Our target is a short subunit dehydrogenase from Muricomes intestini.

Target sequence: MKTMLIAGAGKGLGLSLAKAFGKEGFQIALIARNEEKLQSMVKELQDQGIEASYYPADLTKKEAVENAVADIKEKYGSIDVLELSPVPTTAPPRHSGECYGGKCYGAL

Starting antibody Fv, with heavy (H:) and light (L:) chains each numbered sequentially: VH: EVQLQESGPSLVKPSQTLSLTCSVTGDSITSNYASWIRKFPGNKLEYMGYINYSGFTYYHPSLKSRISITRDTSKNQHYLQLSSVTTEDTATYYCANRHLQYWGEGTLVTVSA VL: DIVLTQSPATLSVTPGDSVSLSCRASQSVGIDIHWYQQKSHESPRLLIKYISKSVSGIPSRFSGSGSGTDFTLSINSVETEDFGMYFCQQSQFSPSTFGGGTKLEIK

Predicted complex (target, then binder):
Amino acid sequence: MKTMLIAGAGKGLGLSLAKAFGKEGFQIALIARNEEKLQSMVKELQDQGIEASYYPADLTKKEAVENAVADIKEKYGSIDVLELSPVPTTAPPRHSGECYGGKCYGAL
Amino acid sequence: EVQLQESGPSLVKPSQTLSLTCSVTGDSITSNYASWIRKFPGNKLEYMGYINYSGFTYYHPSLKSRISITRDTSKNQHYLQLSSVTTEDTATYYCANRHLQYWGEGTLVTVSA
Amino acid sequence: DIVLTQSPATLSVTPGDSVSLSCRASQSVGIDIHWYQQKSHESPRLLIKYISKSVSGIPSRFSGSGSGTDFTLSINSVETEDFGMYFCQQSQFSPSTFGGGTKLEIK
Repeated sequence: MKTMLIAGAGKGLGLSLAKAFGKEGFQIALIARNEEKLQSMVKELQDQGIEASYYPADLTKKEAVENAVADIKEKYGSIDVLELSPVPTTAPPRHSGECYGGKCYGAL
Repeated sequence: EVQLQESGPSLVKPSQTLSLTCSVTGDSITSNYASWIRKFPGNKLEYMGYINYSGFTYYHPSLKSRISITRDTSKNQHYLQLSSVTTEDTATYYCANRHLQYWGEGTLVTVSA
Repeated sequence: DIVLTQSPATLSVTPGDSVSLSCRASQSVGIDIHWYQQKSHESPRLLIKYISKSVSGIPSRFSGSGSGTDFTLSINSVETEDFGMYFCQQSQFSPSTFGGGTKLEIK
């Protein structure tokens, strides 16, 4: 069974990608800062029969990301697909997209 | 080898704050969850909360108004504070790491007038 | 909170017997079921993680199985050192919760 990691996951694009890959048989790992939002997303995925887990972490901290990845590999064995948020920019968003806590996220 | 050891008072009066320290050796607390669990008389286990490797905390909802979990990374210690204790807080308190693989020895805390 | 119901509350056996301990969750918890042993005057010891994954240093007579809401810890040929309390735990959703325990005792 393959595993998808979504870093910077939110209820918009991140959750939509998680559902799409989960329907293809992927296990879903979500990394983001807000644990309550992560729990809600995992519950929604589980309600659709998708195996998923969440990992509250500050993505700006390398050690925290490395530890979250180690936890994911411990549980699921491997990470086969990685989706990353875009790097935050000081420029205003050029068009609508998924923004979370004042940051805009997208696919890898 | 990872070792954890709880320390603090064994007797606390009602309405006071219970304060416990967990000293960790053989691993850095910045690379792990720092968890607190308690066991009540009658063998009931309660997961009280954690501070994770990003410094984010989670607290059991029934404790949220009274609990604080903090850490000092320079001392490799983490701390539990539980305010406004009652006799219902009498339990053996354990600290543990990620996945609860390593546990401290536990410390019995009695809340009594 | 997710409730884990362990049964039986007490299981009396003779050394050499094979036994199964039940843990039932109030809702699906994925693979996030873990099993612990606690002997008198000791801290809990992790036996099995993620339903059925082995833990280093744990005898092979301990095994786990299950899915959905129904999970089982099996002990093949109980030894005298195995008597004590057994707890299941779910860690899928916060708060993480433990079952009420099963006491394994000598008949």

Nothing here has been measured; every structure and every effect on binding is a prediction.

We begin with H:Tyr58Phe, in CDR-H2, where the tyrosine only grazes the target's Glu35 (target residues carry no prefix). This variant is predicted to bind about as well as the starting antibody, which remains our template, the best design so far. Phenylalanine grazes Glu35 too, so the hydroxyl seems dispensable.

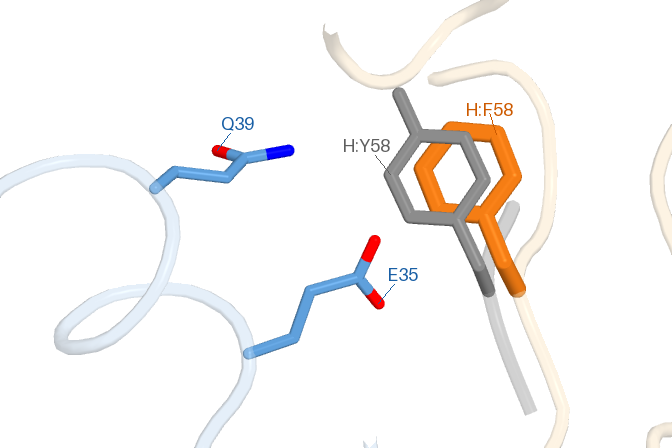
H:Tyr58Phe near Glu35 and Gln39, with the old side chain gray, the new one orange and target residues blue. These views use one predicted model apiece and draw its polar contacts as dashes; the text goes by what most predictions agree on, which may be fewer bonds.

Next comes H:Phe56Leu + L:Ser94Met. The phenylalanine rests on Arg33, Pro56, Ala57 and Asp58, while the serine, in CDR-L3, hydrogen-bonds to Glu35 and Tyr54. Predicted affinity goes up, and this becomes the template. Leucine keeps that patch except for Asp58, which H:Ser54 now lies against. Methionine packs against Glu35, and its backbone bonds to Gln39. Flexible aliphatic chains may fit better here, though we cannot divide the credit.

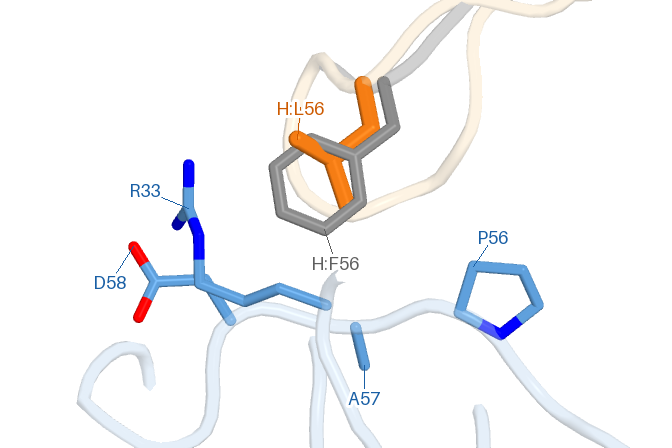
H:Phe56Leu with Arg33, Pro56, Ala57 and Asp58.

H:His99Asn replaces a CDR-H3 histidine that touches and hydrogen-bonds to Asp71. The computed effect on binding, judged against the template, is an improvement, so we keep it. Asparagine merely brushes Glu74, while H:Tyr53 takes up packing and hydrogen bonding with Asp71. Perhaps the smaller residue leaves that carboxylate to a better-placed partner.

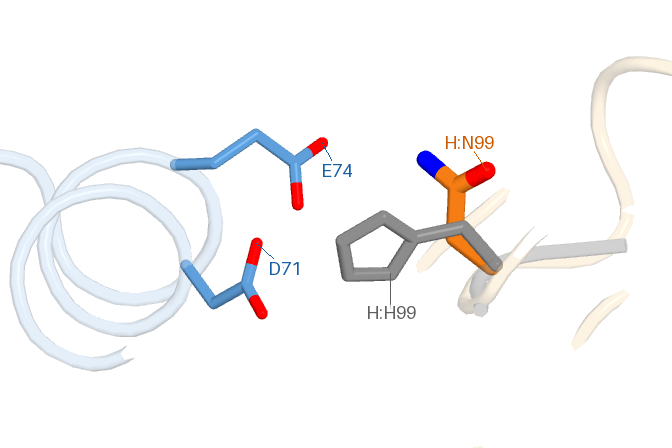
H:His99Asn with Asp71 and Glu74.

In CDR-L1 we have L:Ile31Thr + L:Ile33Leu. L:Ile31 contacts Glu51, Lys75 and Tyr76, bonding to Glu51 through its backbone; L:Ile33 has no stable contact. The variant is predicted to bind more avidly than the template, and takes its place. Threonine hydrogen-bonds to Glu51, and leucine stays off the target. A hydroxyl plausibly suits this acidic neighbor, although leucine could contribute indirectly.

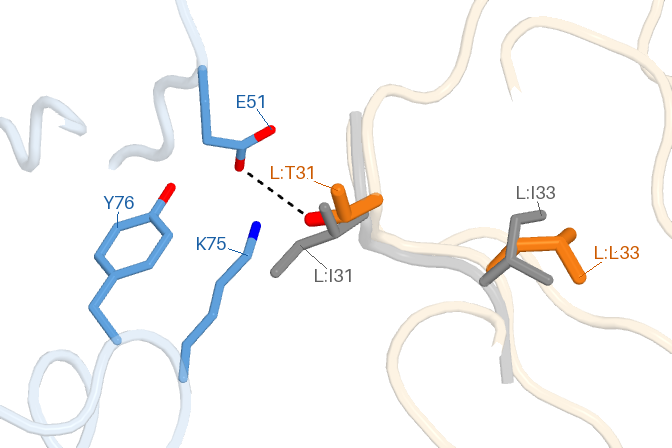
L:Ile31Thr + L:Ile33Leu with Glu51, Lys75 and Tyr76.

Consider H:Tyr53Phe + L:Lys49Trp. The tyrosine lies along a helix at Ala64, Asn67 and Ala68 and hydrogen-bonds to Asp71; the framework lysine forms a salt bridge with Glu74. Predicted affinity drops sharply, and the template stands. Phenylalanine retains only Ala64 and Asn67, and tryptophan simply leans on Glu74. Both carboxylates lose a polar partner, which probably explains the cost.

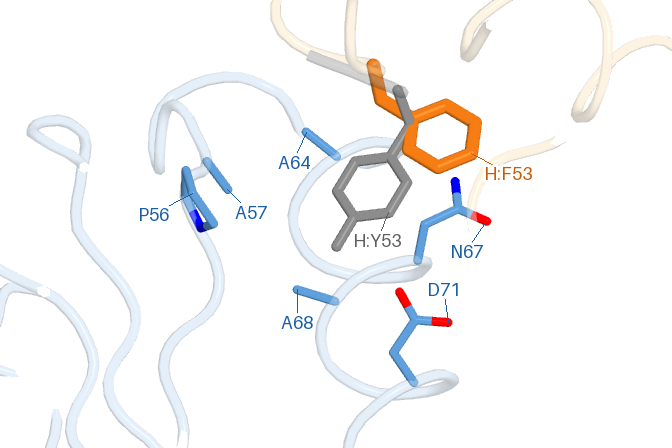
H:Tyr53Phe with Ala64, Asn67, Ala68 and Asp71.

H:Ile29Arg + H:Ala34Ile changes CDR-H1 residues that have no lasting target contact. Against the template, the modelled effect is an improvement, and both replacements carry forward. Arginine lies over Asn67 and Ala70 and forms salt bridges with Asp71 and Glu74, while the new isoleucine makes no steady contact. Positive charge on this acidic helix face is the likelier, though unisolated, cause.

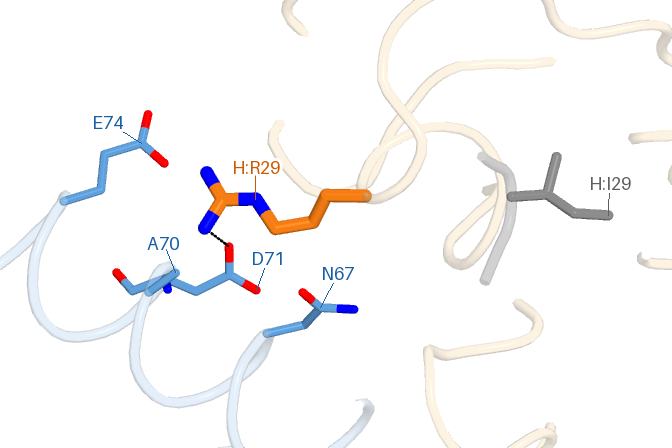
H:Ile29Arg with Asn67, Ala70, Asp71 and Glu74, the old binder overlaid on the new pose.

Now take L:Asp32Thr + L:Met94Arg. The aspartate pairs with Lys75 but sits near the like charge of Glu51; the methionine contacts Glu35 and Gln39. This variant is expected to bind less avidly than the template, so we set it aside. Threonine offers Lys75 only a hydrogen bond. Arginine gains a salt bridge with Glu35, but the backbone bond to Gln39 goes, as does the bridge from H:Arg29 to Glu74. The new charge pair apparently cannot repay these losses.

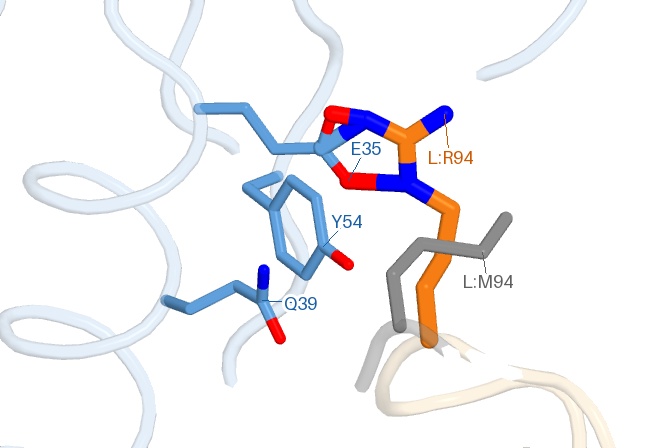
L:Met94Arg with Glu35, Gln39 and Tyr54.

H:Asn32Asp alters another CDR-H1 residue without a steady contact. Predicted affinity stays about level, and the template is unchanged. Aspartate brings a like charge toward Glu63, while H:Ser28 gains hydrogen bonds to Glu63 and Asn67; these effects may cancel.

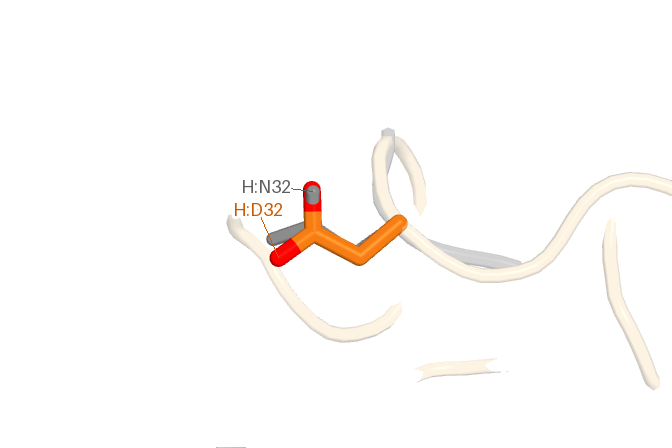
H:Asn32Asp, with no target residue close enough to be drawn.

We turn to H:Tyr50Leu + H:Tyr58Met + L:Tyr50Met. H:Tyr50 touches and hydrogen-bonds to Glu35, H:Tyr58 grazes it, and L:Tyr50 rests on Lys75. The computed effect on binding is a large reduction from the template, which we retain. Leucine loses the target, H:Met58 packs against Glu35 and Pro56, and L:Met50 stays on Lys75. The bridge from L:Lys49 to Glu74 also disappears. Extra nonpolar contact seems a poor substitute for those polar links.

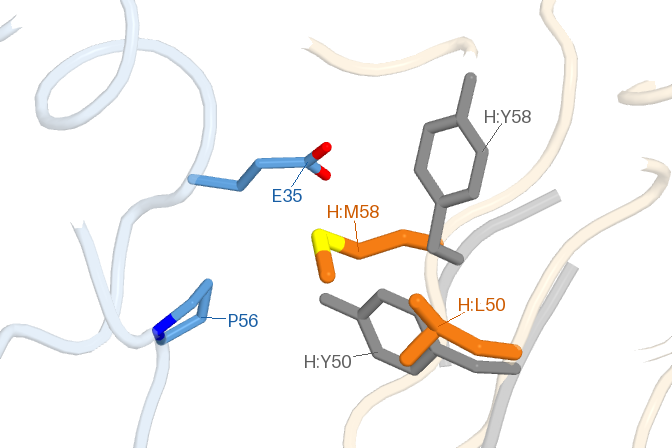
H:Tyr58Met + H:Tyr50Leu with Glu35 and Pro56.

In H:Tyr53Phe + H:Ser54Gly, the tyrosine starts out spanning the helix from Ala64 to Asp71. The serine nestles against Ala57 and Asp58, bonding to the Asp58 backbone and, through its own backbone, to Lys61. The variant is predicted to bind less avidly than the template and is dropped. Phenylalanine holds only Asn67, and glycine just skims Lys61 and Ala64. Losing the hydroxyls probably loosens CDR-H2.

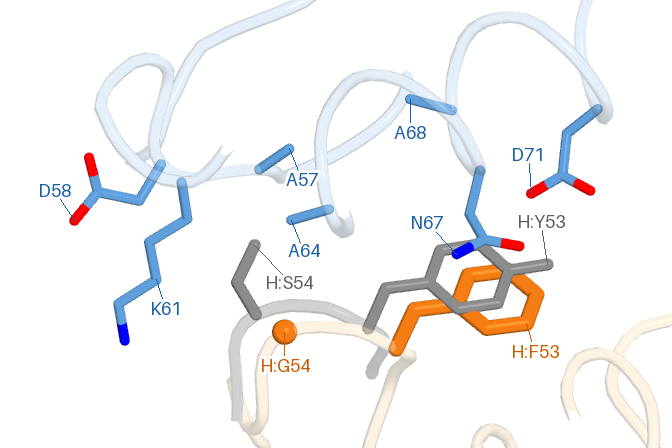
H:Tyr53Phe + H:Ser54Gly with Ala57, Asp58, Lys61, Ala64, Asn67 and Asp71.

H:Tyr53Ile + H:Ser54Leu replaces the same partners of Asp71 and Asp58. Predicted affinity falls steeply, so the template stays. No reliable pose emerges, and we cannot assign new contacts. Chemically, neither side chain can hydrogen-bond, and leucine may crowd the serine's niche.

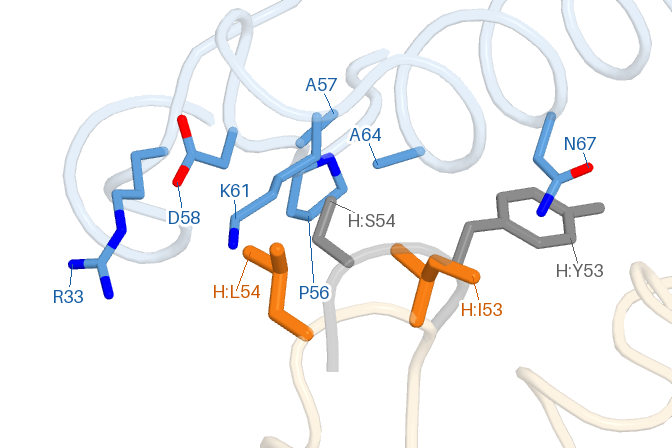
H:Tyr53Ile + H:Ser54Leu with Ala57, Asp58, Lys61, Ala64 and Asn67.

Next is H:Tyr58Phe + L:Lys53Arg + L:Ser91Gly. The tyrosine grazes Glu35, the CDR-L2 lysine bonds to the Lys75 backbone, and the serine has no stable contact. Judged against the template, the predicted effect is an improvement, and we adopt all three. Arginine bonds to the backbones of both Glu74 and Lys75, plausibly because its guanidinium can span neighboring carbonyls at the helix end. Phenylalanine, neutral alone earlier, still grazes Glu35. Glycine makes no steady contact but could matter indirectly.

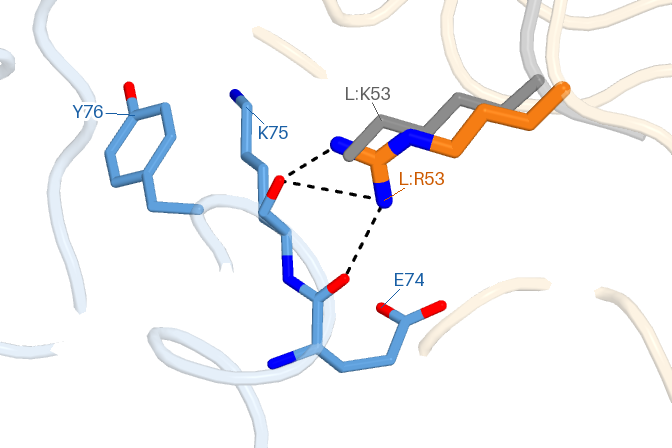
L:Lys53Arg with Glu74, Lys75 and Tyr76.

H:Phe58Tyr + L:Met94Gln revisits the edge of Glu35, which phenylalanine brushes and methionine packs against. The methionine backbone also bonds to Gln39 and Tyr54. This variant is expected to bind about as well as the template, which we keep. Tyrosine brushes Glu35 as before. Glutamine gives up the packing but preserves the backbone bonds, suggesting that these matter more.

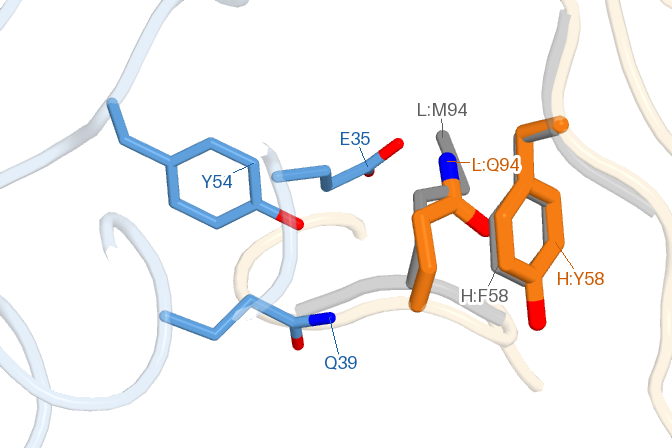
L:Met94Gln + H:Phe58Tyr with Glu35, Gln39 and Tyr54.

With H:Leu56Ile, we reshape the side chain lying on Arg33, Pro56 and Ala57. Predicted affinity is essentially flat, and leucine remains in the template. Isoleucine keeps Arg33 and Ala57 but loses Pro56, so this patch appears to tolerate either branching pattern.

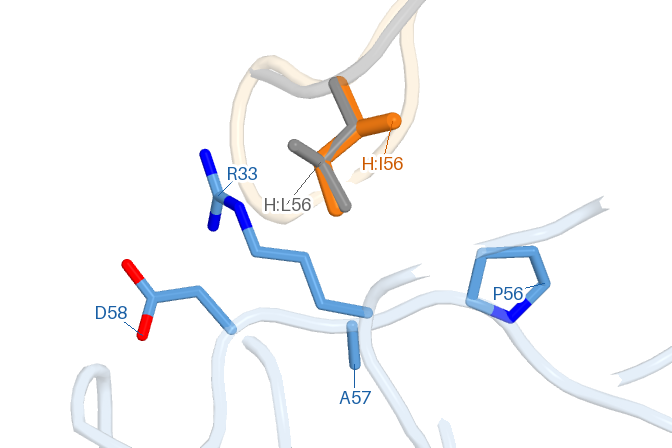
H:Leu56Ile with Arg33, Pro56, Ala57 and Asp58.

Now consider H:Ser54Ile + L:Phe93Leu. The serine engages Ala57, Asp58 and Lys61, and the CDR-L3 phenylalanine covers Gln39, Val42, Lys43 and Gln46 on another helix. The modelled effect on binding is a large reduction, and the template holds. Isoleucine touches only Ala64, leucine reaches only Gln39, and H:Asn52 loses its bond to the Pro56 backbone. Isoleucine may be too bulky for its site, and leucine too small to replace the ring.

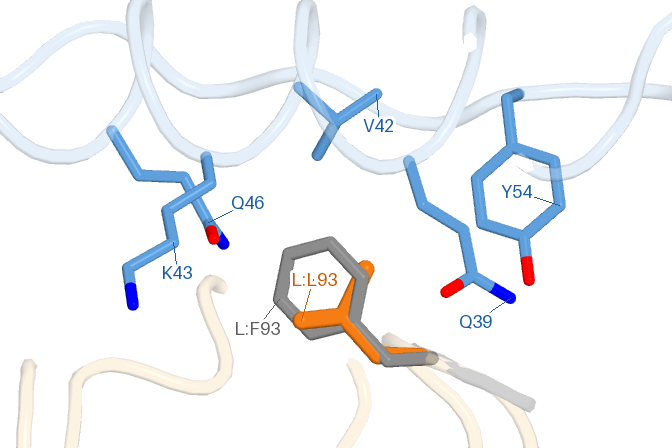
L:Phe93Leu with Gln39, Val42, Lys43 and Gln46.

H:Asn52Gln + L:Gly30Tyr enlarges an asparagine bonded to the Pro56 backbone and a glycine that skims Gln46 and Glu51. The variant is predicted to bind far less avidly than the template, and we discard it. Glutamine keeps the bond, while tyrosine packs against Gln46, Ile50 and Glu51 and bonds to the backbones of the first two. These gains do not explain the result. Added bulk may displace CDR-H2, since H:Tyr53 loses Ala64 and H:Ser54 loses Ala57.

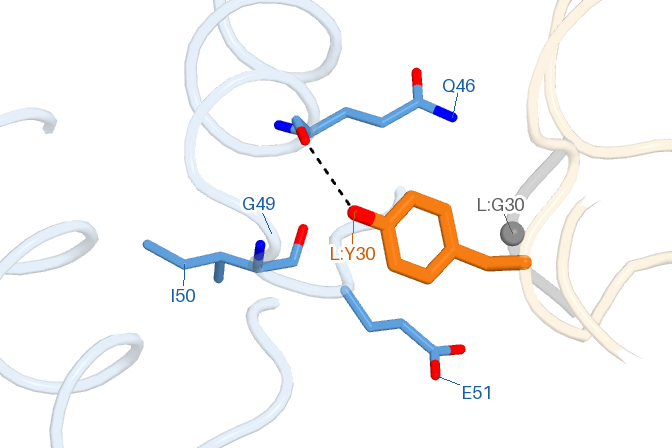
L:Gly30Tyr with Gln46, Gly49, Ile50 and Glu51.

The best design overall is therefore the template completed by H:Tyr58Phe + L:Lys53Arg + L:Ser91Gly. It also carries H:Ile29Arg + H:Ala34Ile + H:Phe56Leu + H:His99Asn + L:Ile31Thr + L:Ile33Leu + L:Ser94Met. Its interface is confidently modelled, and it is predicted to bind far better than the start.

Final sequence: VH: EVQLQESGPSLVKPSQTLSLTCSVTGDSRTSNYISWIRKFPGNKLEYMGYINYSGLTFYHPSLKSRISITRDTSKNQHYLQLSSVTTEDTATYYCANRNLQYWGEGTLVTVSA VL: DIVLTQSPATLSVTPGDSVSLSCRASQSVGTDLHWYQQKSHESPRLLIKYISRSVSGIPSRFSGSGSGTDFTLSINSVETEDFGMYFCQQGQFMPSTFGGGTKLEIK

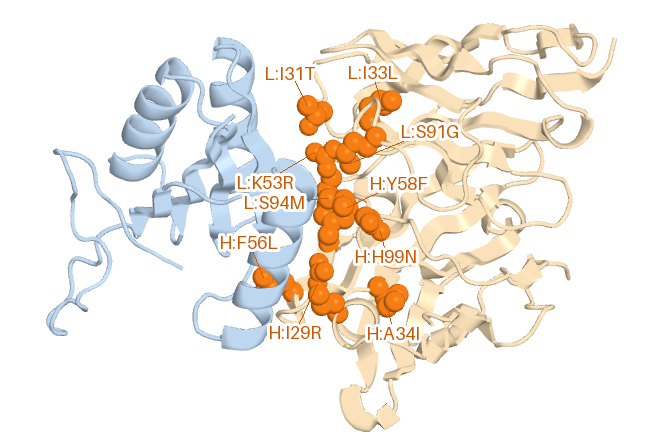
The whole final complex, with the target pale blue, the binder pale orange and side chains differing from the start as orange spheres.

So what does this target want? The predictions favor positive charges and hydrogen-bond donors along its acidic helix: H:Arg29, H:Arg98 and H:Tyr53 at Asp71, L:Lys49 at Glu74, and L:Arg53 at the terminal carbonyls. They favor L:Asp32 opposite Lys75, and hydroxyls from L:Thr31 and H:Tyr50 at Glu51 and Glu35. Compact polar residues suit H:52 and H:54, beside the Pro56 and Asp58 backbones, and asparagine is preferred to histidine at H:99. H:56 takes a branched aliphatic chain, L:93 a broad aromatic ring, and L:94 methionine or glutamine with its backbone bonds intact.

The predictions disfavor stripping the hydroxyls from CDR-H2 at H:50, H:53 or H:54, giving up the salt bridges of L:Asp32 or L:Lys49, and adding bulk at H:52, H:54 or L:30. These warnings all come from combined replacements, so each position's share remains uncertain.